The target was a DUF6973 domain-containing protein from Nocardioides.

Target sequence: MPLHVARLYRAARGAGASRRAALDALLVSALALLRSATGVAERPGLRNACRHFAWQACLTARHGEDLASAVAEEQERGSTRAEDSAVDRHNNGVGRRYGELHAEALRAMPVRRAVTLLCDAALPMWRSGELQVVAPVRHRHR

Starting nanobody (VHH), numbered sequentially along the chain: QVQLVESGGGLVQVGGSLRLSCVVSGSVSILSPMGWYRQAPGKRREMVADIDIAGAIKYAGSVKGRFTISRDNAKKTSYLQMNNVKPEDTGVYYCRLVLSREYWGQGTQVTVSS

Backbone model:
């Protein structure tokens, strides 16, 4: 799903973010997109989970849950598939909770390092069962 | 499924040493805060040592210089080296892993005797 710069900026501003915070939210979104593309390139579903997780964790740590949630809902507004949107919303929520719990450490590092660390955490988060992907497998059990 | 299993607790003499271990089962690497907490009878559970997601280490003031937290990511194990133990170190020691939620071990009893 492409990055909708103007829509995300307006969503952040509508949620009460300053111009600087709204631009920071766009930077975080771009960094998460770029890092997820290089980190899990062979698994498109995990790439998307990584992007949503890292984006929302970083935004929550830097700007709080309300801003992170507002921009996430604006990005999901264009989705045509309910199952994909449900997975994205789940992973966004996991990201916000993670960002909340680790906010001090995340704020203490440069934003690029924070996004990299968060994207790298996505694989173990998925293996633990916390992140979801849209799997091609029809059934796991009878 | 993430599970944490502590071991290495027991009876130790004042001034002695003890090493606690916490093994994390499942596919999770130790990338998030991994810490040790303790609870003495009638007291609140308190942080003893913590490693945050950036690898920065904190200690409670009461244990600084005596206890060392470490980890072996290949073994998915956290360690708490307890040196020069004191009676006030007596309690149940828990390891904690924080992802988007908290995971706790069952606890291991440490008893410091004179």
């Amino acid at each position: 799903m492409p990055l909708h710069v103007a829509r995300l900026y307006r969503a952040a501003r509508g949620a009460g973010a300053s111009r600087r915070a709204a631009l920071d939210a766009l930077l975080v979104s771009a960094l998460a997109l770029l890092r997820s593309a290089t980190g899990v390139a062979e698994r498109p579903g995990l790439r998307n989970a990584c992007r949503h997780f890292a984006w929302q964790a970083c935004l929550t740590a830097r700007h709080g849950e309300d801003l992170a949630s507002a921009v996430a809902e604006e990005q999901e507004r264009g989705s045509t598939r309910a199952e994909d949107s449900a997975v994205d919303r789940h992973n966004n929520g996991v990201g916000r909770r993670y960002g909340e719990l680790h906010a001090e450490a995340l704020r203490a590092m440069p934003v690029r390092r924070a996004v990299t660390l968060l994207c790298d955490a996505a694989l173990p988060m998925w293996r633990s069962g916390e992140l979801q992907v849209v799997a091609p497998v029809r059934h796991r059990h009878r | 499924q993430v599970q944490l299993v502590e071991s290495g607790g027991g009876l130790v003499q004042v001034g002695g040493s003890l090493r606690l271990s916490c093994v994390v089962s499942g596919s999770v690497s130790i990338l998030s805060p991994m810490g040790w907490y303790r609870q003495a009878p009638g007291k609140r559970r308190e942080m003893v040592a913590d490693i945050d997601i950036a690898g920065a280490i904190k200690y409670a003031g009461s244990v600084k210089g005596r206890f060392t937290i470490s980890r072996d990511n290949a073994k998915k194990t956290s360690y708490l080296q307890m040196n020069n133990v004191k009676p006030e170190d007596t309690g149940v020691y828990y390891c904690r892993l924080v992802l988007s939620r908290e995971y706790w071990g069952q606890g291991t009893q440490v008893t410091v005797s004179s």

All structures and binding outcomes described here were computed, not measured.

The first mutant changed the binder from V to L at position 28, S to G at position 32, L to M at position 99 and S to G at position 100. It ranked far lower than its parent, the starting design. In the parent's CDR3, L99 lay against target M125 and E130, while S100 hydrogen-bonded to E130. The mutant could not be placed reliably on the target. Glycine may have loosened the loops, but no single mutation could be blamed.

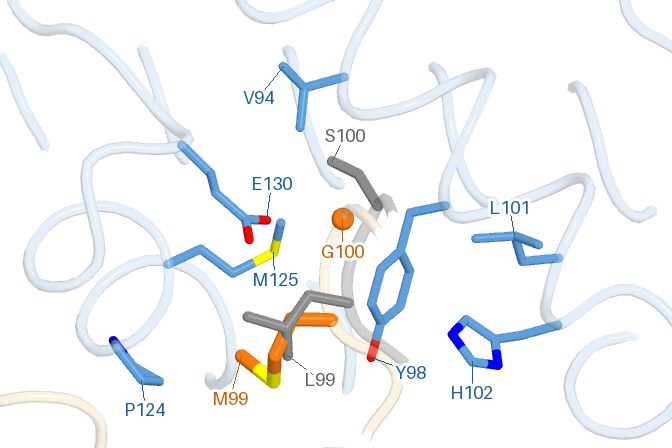
L to M at position 99 and S to G at position 100 near target H102, M125 and E130, with old side chains gray, new ones orange and target residues blue. These views use one predicted model apiece and draw its polar contacts as dashes; the text counts only contacts that most of the models share.

Changing I to R at position 53 and Y to F at position 103 was predicted to be very harmful. Binder I53 in CDR2 had nestled among target H102, A105, L106 and L117, and binder Y103 had hydrogen-bonded to target E130. No dependable complex emerged, plausibly because arginine brought charge to a largely nonpolar patch and phenylalanine lacked the bonding hydroxyl.

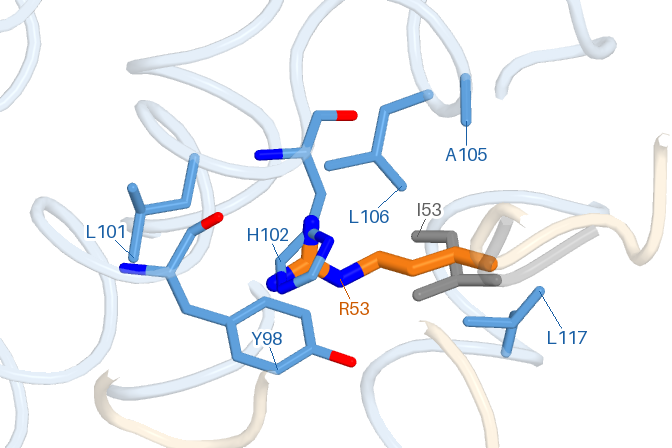
I to R at position 53, overlaid on the parent's pose beside target H102, A105, L106 and L117.

A mutant with P to T at position 33 and V to I at position 98 ranked about level with the parent and was not kept. Binder T33 gained a hydrogen bond to target H102, while I98 stayed against target L101 and H102 but lost its backbone bond to the histidine. Binder L31 gained a backbone bond to target Y98, and contacts with target R127, M125 and E130 dropped away. The gains and losses seemed to cancel.

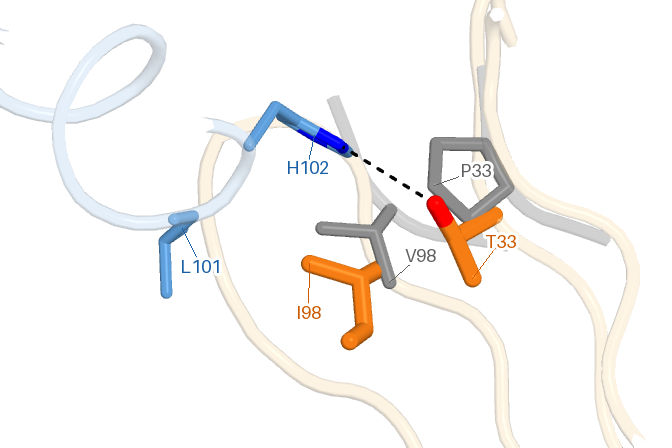
V to I at position 98 and P to T at position 33, with target L101 and H102.

With V to T at position 98 and S to Y at position 100, the binder was predicted to bind much more weakly. Its T98 still touched target L101 and H102, though without the backbone bond. Its Y100 rested on target M125 and E130, giving up serine's hydrogen bonds to that glutamate. Trading polar bonds for bulk may have been the cost.

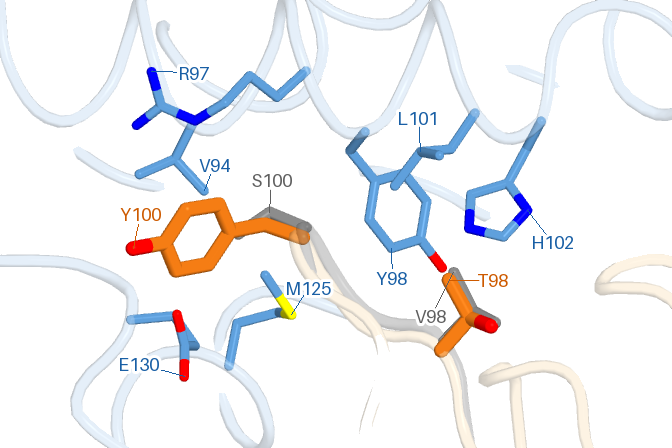
S to Y at position 100 and V to T at position 98, with target L101, H102, M125 and E130.

The next mutant combined L to F at position 31, P to A at position 33, D to N at position 52 and V to T at position 98. It ranked far higher and became the parent. In CDR1, L31 had leaned on target A121, whereas F31 spread across target L117, D120, A121 and P124 and made a backbone hydrogen bond to target Y98. Binder A33 only grazed target H102, while N52 and T98 preserved their predecessors' contacts. The ring's broad fit against the helix probably outweighed losses elsewhere, including binder I53's contact with L117, although its contribution was not isolated.

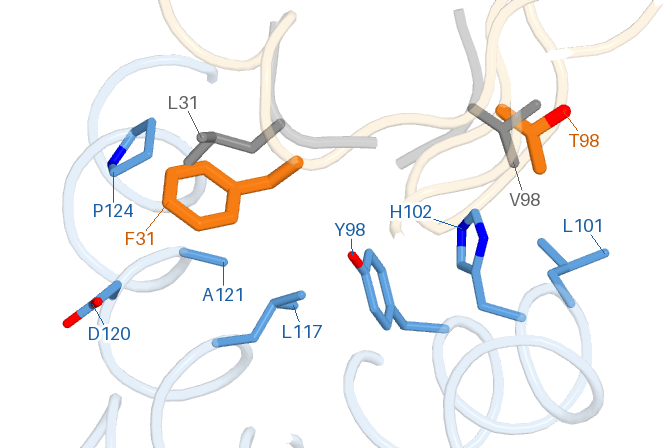
L to F at position 31 and V to T at position 98, with target Y98, H102, L117, A121 and P124.

Mutating I to Y at position 53 and S to K at position 100 was expected to hurt badly. The parent's I53 fitted against target Y98, H102, A105 and L106, and its S100 hydrogen-bonded to target E130. The mutant's placement was uncertain. Tyrosine may have been too bulky, and lysine, despite its complementary charge, too long to replace serine.

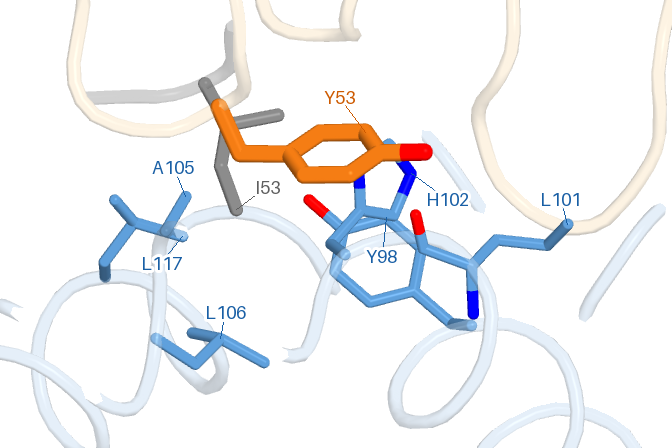
I to Y at position 53, superimposed on the parent's pose near target Y98, H102, A105 and L106.

Another mutant carried S to T at position 27, F to W at position 31, T to N at position 98 and Y to W at position 103, and ranked far lower. Binder W31 reproduced phenylalanine's contacts, and T27 remained peripheral. However, binder N98 kept its backbone bond without packing against target L101 and H102, and W103 lost the hydrogen bond to target E130. These CDR3 losses offered the likelier explanation.

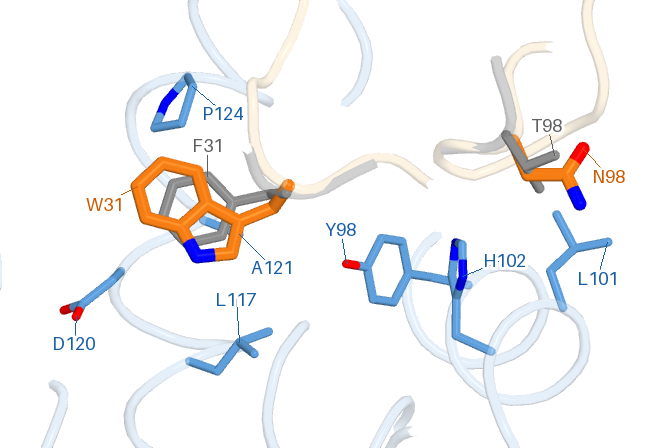
F to W at position 31 and T to N at position 98, with target L101, H102, L117 and P124.

Much weaker binding was predicted for S to T at position 27, F to H at position 31, I to P at position 53 and Y to M at position 103.

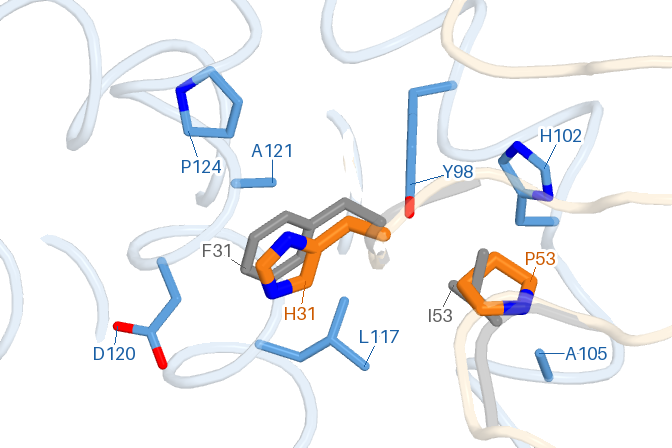
F to H at position 31 and I to P at position 53, with target Y98, H102, A105, A121 and P124.

The pairing of F to L at position 31 with I to A at position 53 ranked lower. Binder L31 settled against target Y98, L117 and L118, away from D120, A121 and P124, while A53 merely brushed target H102 and A105. Binder S29 picked up target A121, but L99 lost target M125. The smaller side chains apparently covered the nonpolar surface less well.

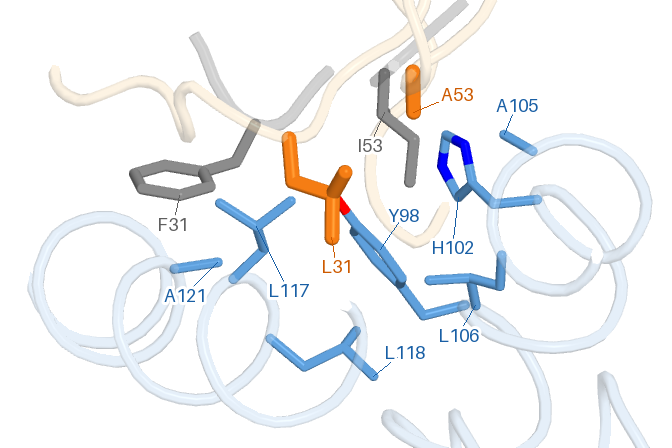
F to L at position 31 and I to A at position 53, with target Y98, H102, A105, L117 and L118.

Together, L to F at position 99 and Y to D at position 103 were predicted to be very harmful. Binder L99 had joined its backbone to target H102 and packed against target M125 and E130. No convincing binding mode remained. The ring may have crowded that site, and aspartate may have repelled E130, which binder Y103 had hydrogen-bonded.

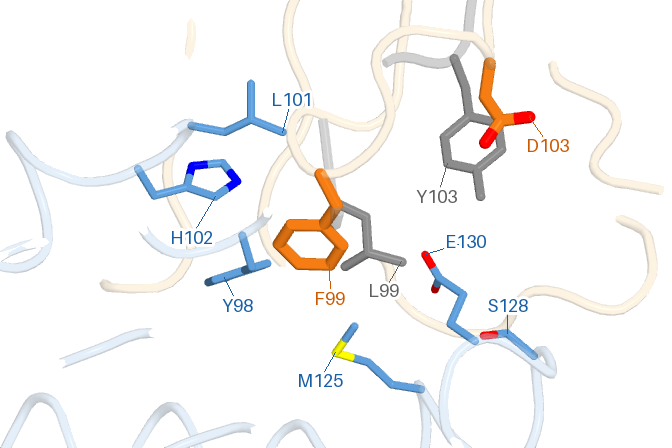
L to F at position 99 and Y to D at position 103, with target H102, M125 and E130.

A further mutant had F to L at position 31, A to D at position 33, N to D at position 52 and I to T at position 57. It ranked far below the parent. Binder D33 gained a hydrogen bond to target H102, but L31 lost target D120, P124 and the backbone bond to target Y98. Binder D52 still met target A105, and T57 made no lasting contact. Reduced packing probably mattered, as might the cost of drawing carboxylates out of water.

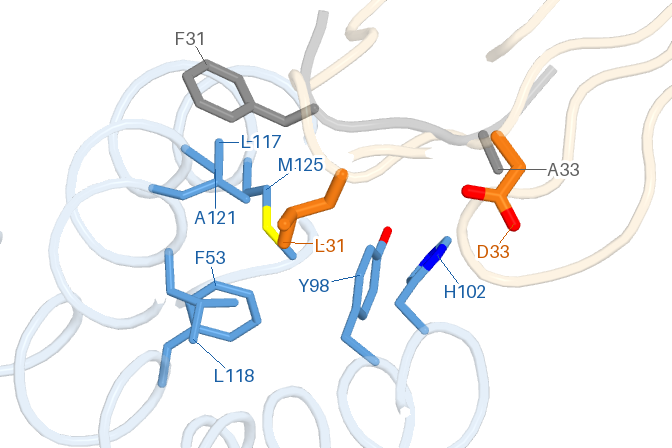
F to L at position 31 and A to D at position 33, with target Y98, H102, L117 and A121.

The combination of N to F at position 52, T to P at position 98, L to I at position 99 and S to Y at position 100 was expected to hurt severely. It rewrote the CDR3 stretch that had hydrogen-bonded to target H102 and E130, and left no trustworthy pose. Proline, which lacks an amide hydrogen and restricts the backbone, could have disrupted that arrangement.

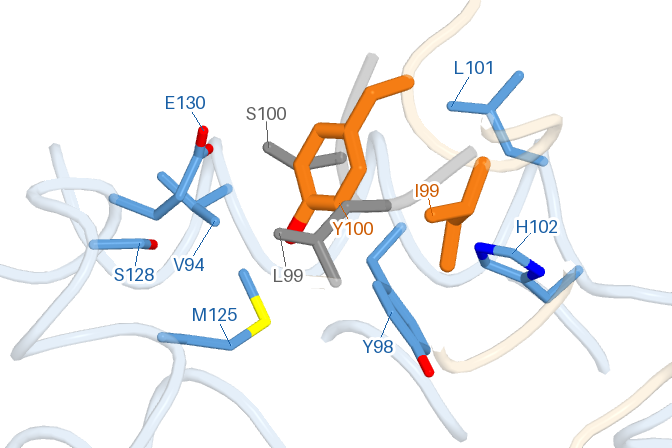
L to I at position 99 and S to Y at position 100, overlaid on the parent's pose near target H102, M125 and E130.

With F to W at position 31, I to T at position 53, A to V at position 54 and R to L at position 101, the binder was predicted to bind more weakly. Its W31 added a hydrogen bond to the backbone of target L117, V54 met target A105, and binder L101 met target E130. Yet T53 only skimmed the patch isoleucine had filled, and L99 lost target M125. The new contacts seemingly could not repay that lost hydrophobic packing.

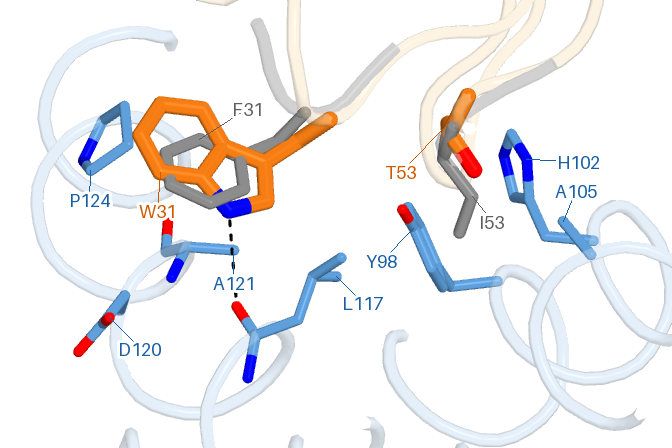
F to W at position 31 and I to T at position 53, with target Y98, H102, A105 and L117.

Changing F to L at position 31 and S to Y at position 100 gave a mutant that ranked lower. Binder Y100 reached target V94, Y98 and M125 and hydrogen-bonded to target E130, but binder L99 and Y103 lost their hold on that glutamate. Binder L31 also gave up target D120 and P124. Either loss could have offset the tyrosine's gains.

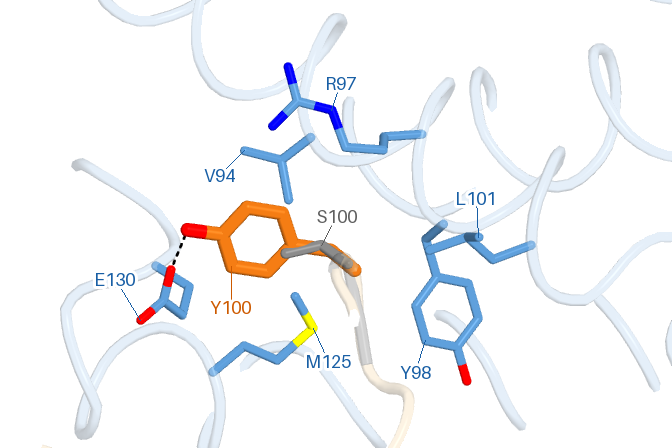
S to Y at position 100, with target V94, Y98, M125 and E130.

The mutations A to P at position 33 and N to S at position 52 were predicted to weaken binding greatly. Binder P33 pressed on target H102, while S52 scarcely reached target A105. Although unchanged, binder F31 lost its backbone bond to target Y98 and its contact with target L117, suggesting that rigid proline shifted CDR1.

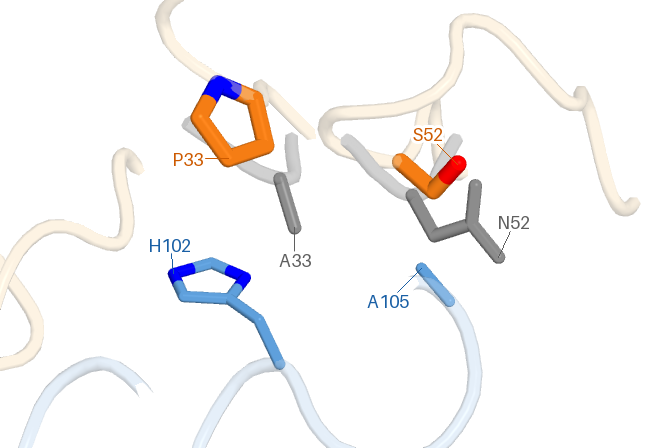
A to P at position 33 and N to S at position 52, with target H102 and A105.

A mutant with I to E at position 30 and A to G at position 54 ranked higher and became the parent. Binder position 30 had no persistent target contact before or after, and G54, like alanine, only grazed target A105 and M109. Neighboring binder I53, however, now reached M109. Glycine may have let CDR2 settle closer, but the mutated residues' own contacts did not explain the gain.

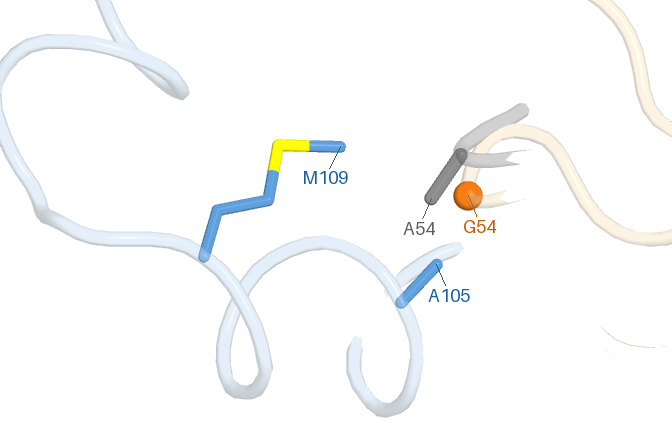
A to G at position 54, with target A105 and M109.

That mutant was the best overall and ranked far higher than the start, carrying E30, F31, A33, N52, G54 and T98.

Final sequence: QVQLVESGGGLVQVGGSLRLSCVVSGSVSEFSAMGWYRQAPGKRREMVADINIGGAIKYAGSVKGRFTISRDNAKKTSYLQMNNVKPEDTGVYYCRLTLSREYWGQGTQVTVSS

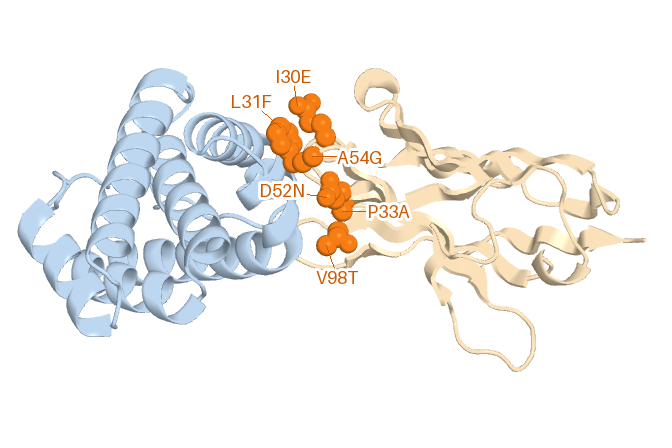
The final complex, with the target pale blue, the binder pale orange and side chains that differ from the start as orange spheres.

Overall, the predictions favored hydrophobic packing on the target's helices, held in place by hydrogen bonds, although every preference was inferred from grouped mutations. Binder position 31 did best as phenylalanine, spanning target L117 to P124, and position 53 as isoleucine, against target Y98, H102, A105, L106 and M109. In CDR3, the favored T98 and L99 combined packing with backbone bonds to target H102, while the hydroxyl-bearing S100 and Y103 bonded to target E130. Small residues at binder positions 33 and 54 and a neutral N52 accompanied the gains. Binder K58 formed a salt bridge with target E104 but was never varied.

The predictions argued against shrinking, enlarging or charging binder position 53, adding bulk at 99 or 100, and replacing F31 or Y103. The mutant with binder H31, P53 and M103 illustrated the likely costs: histidine fell short of target P124, proline packed only on target H102, and methionine lost the bond to target E130. Extra contacts were not expected to help when they displaced these central ones.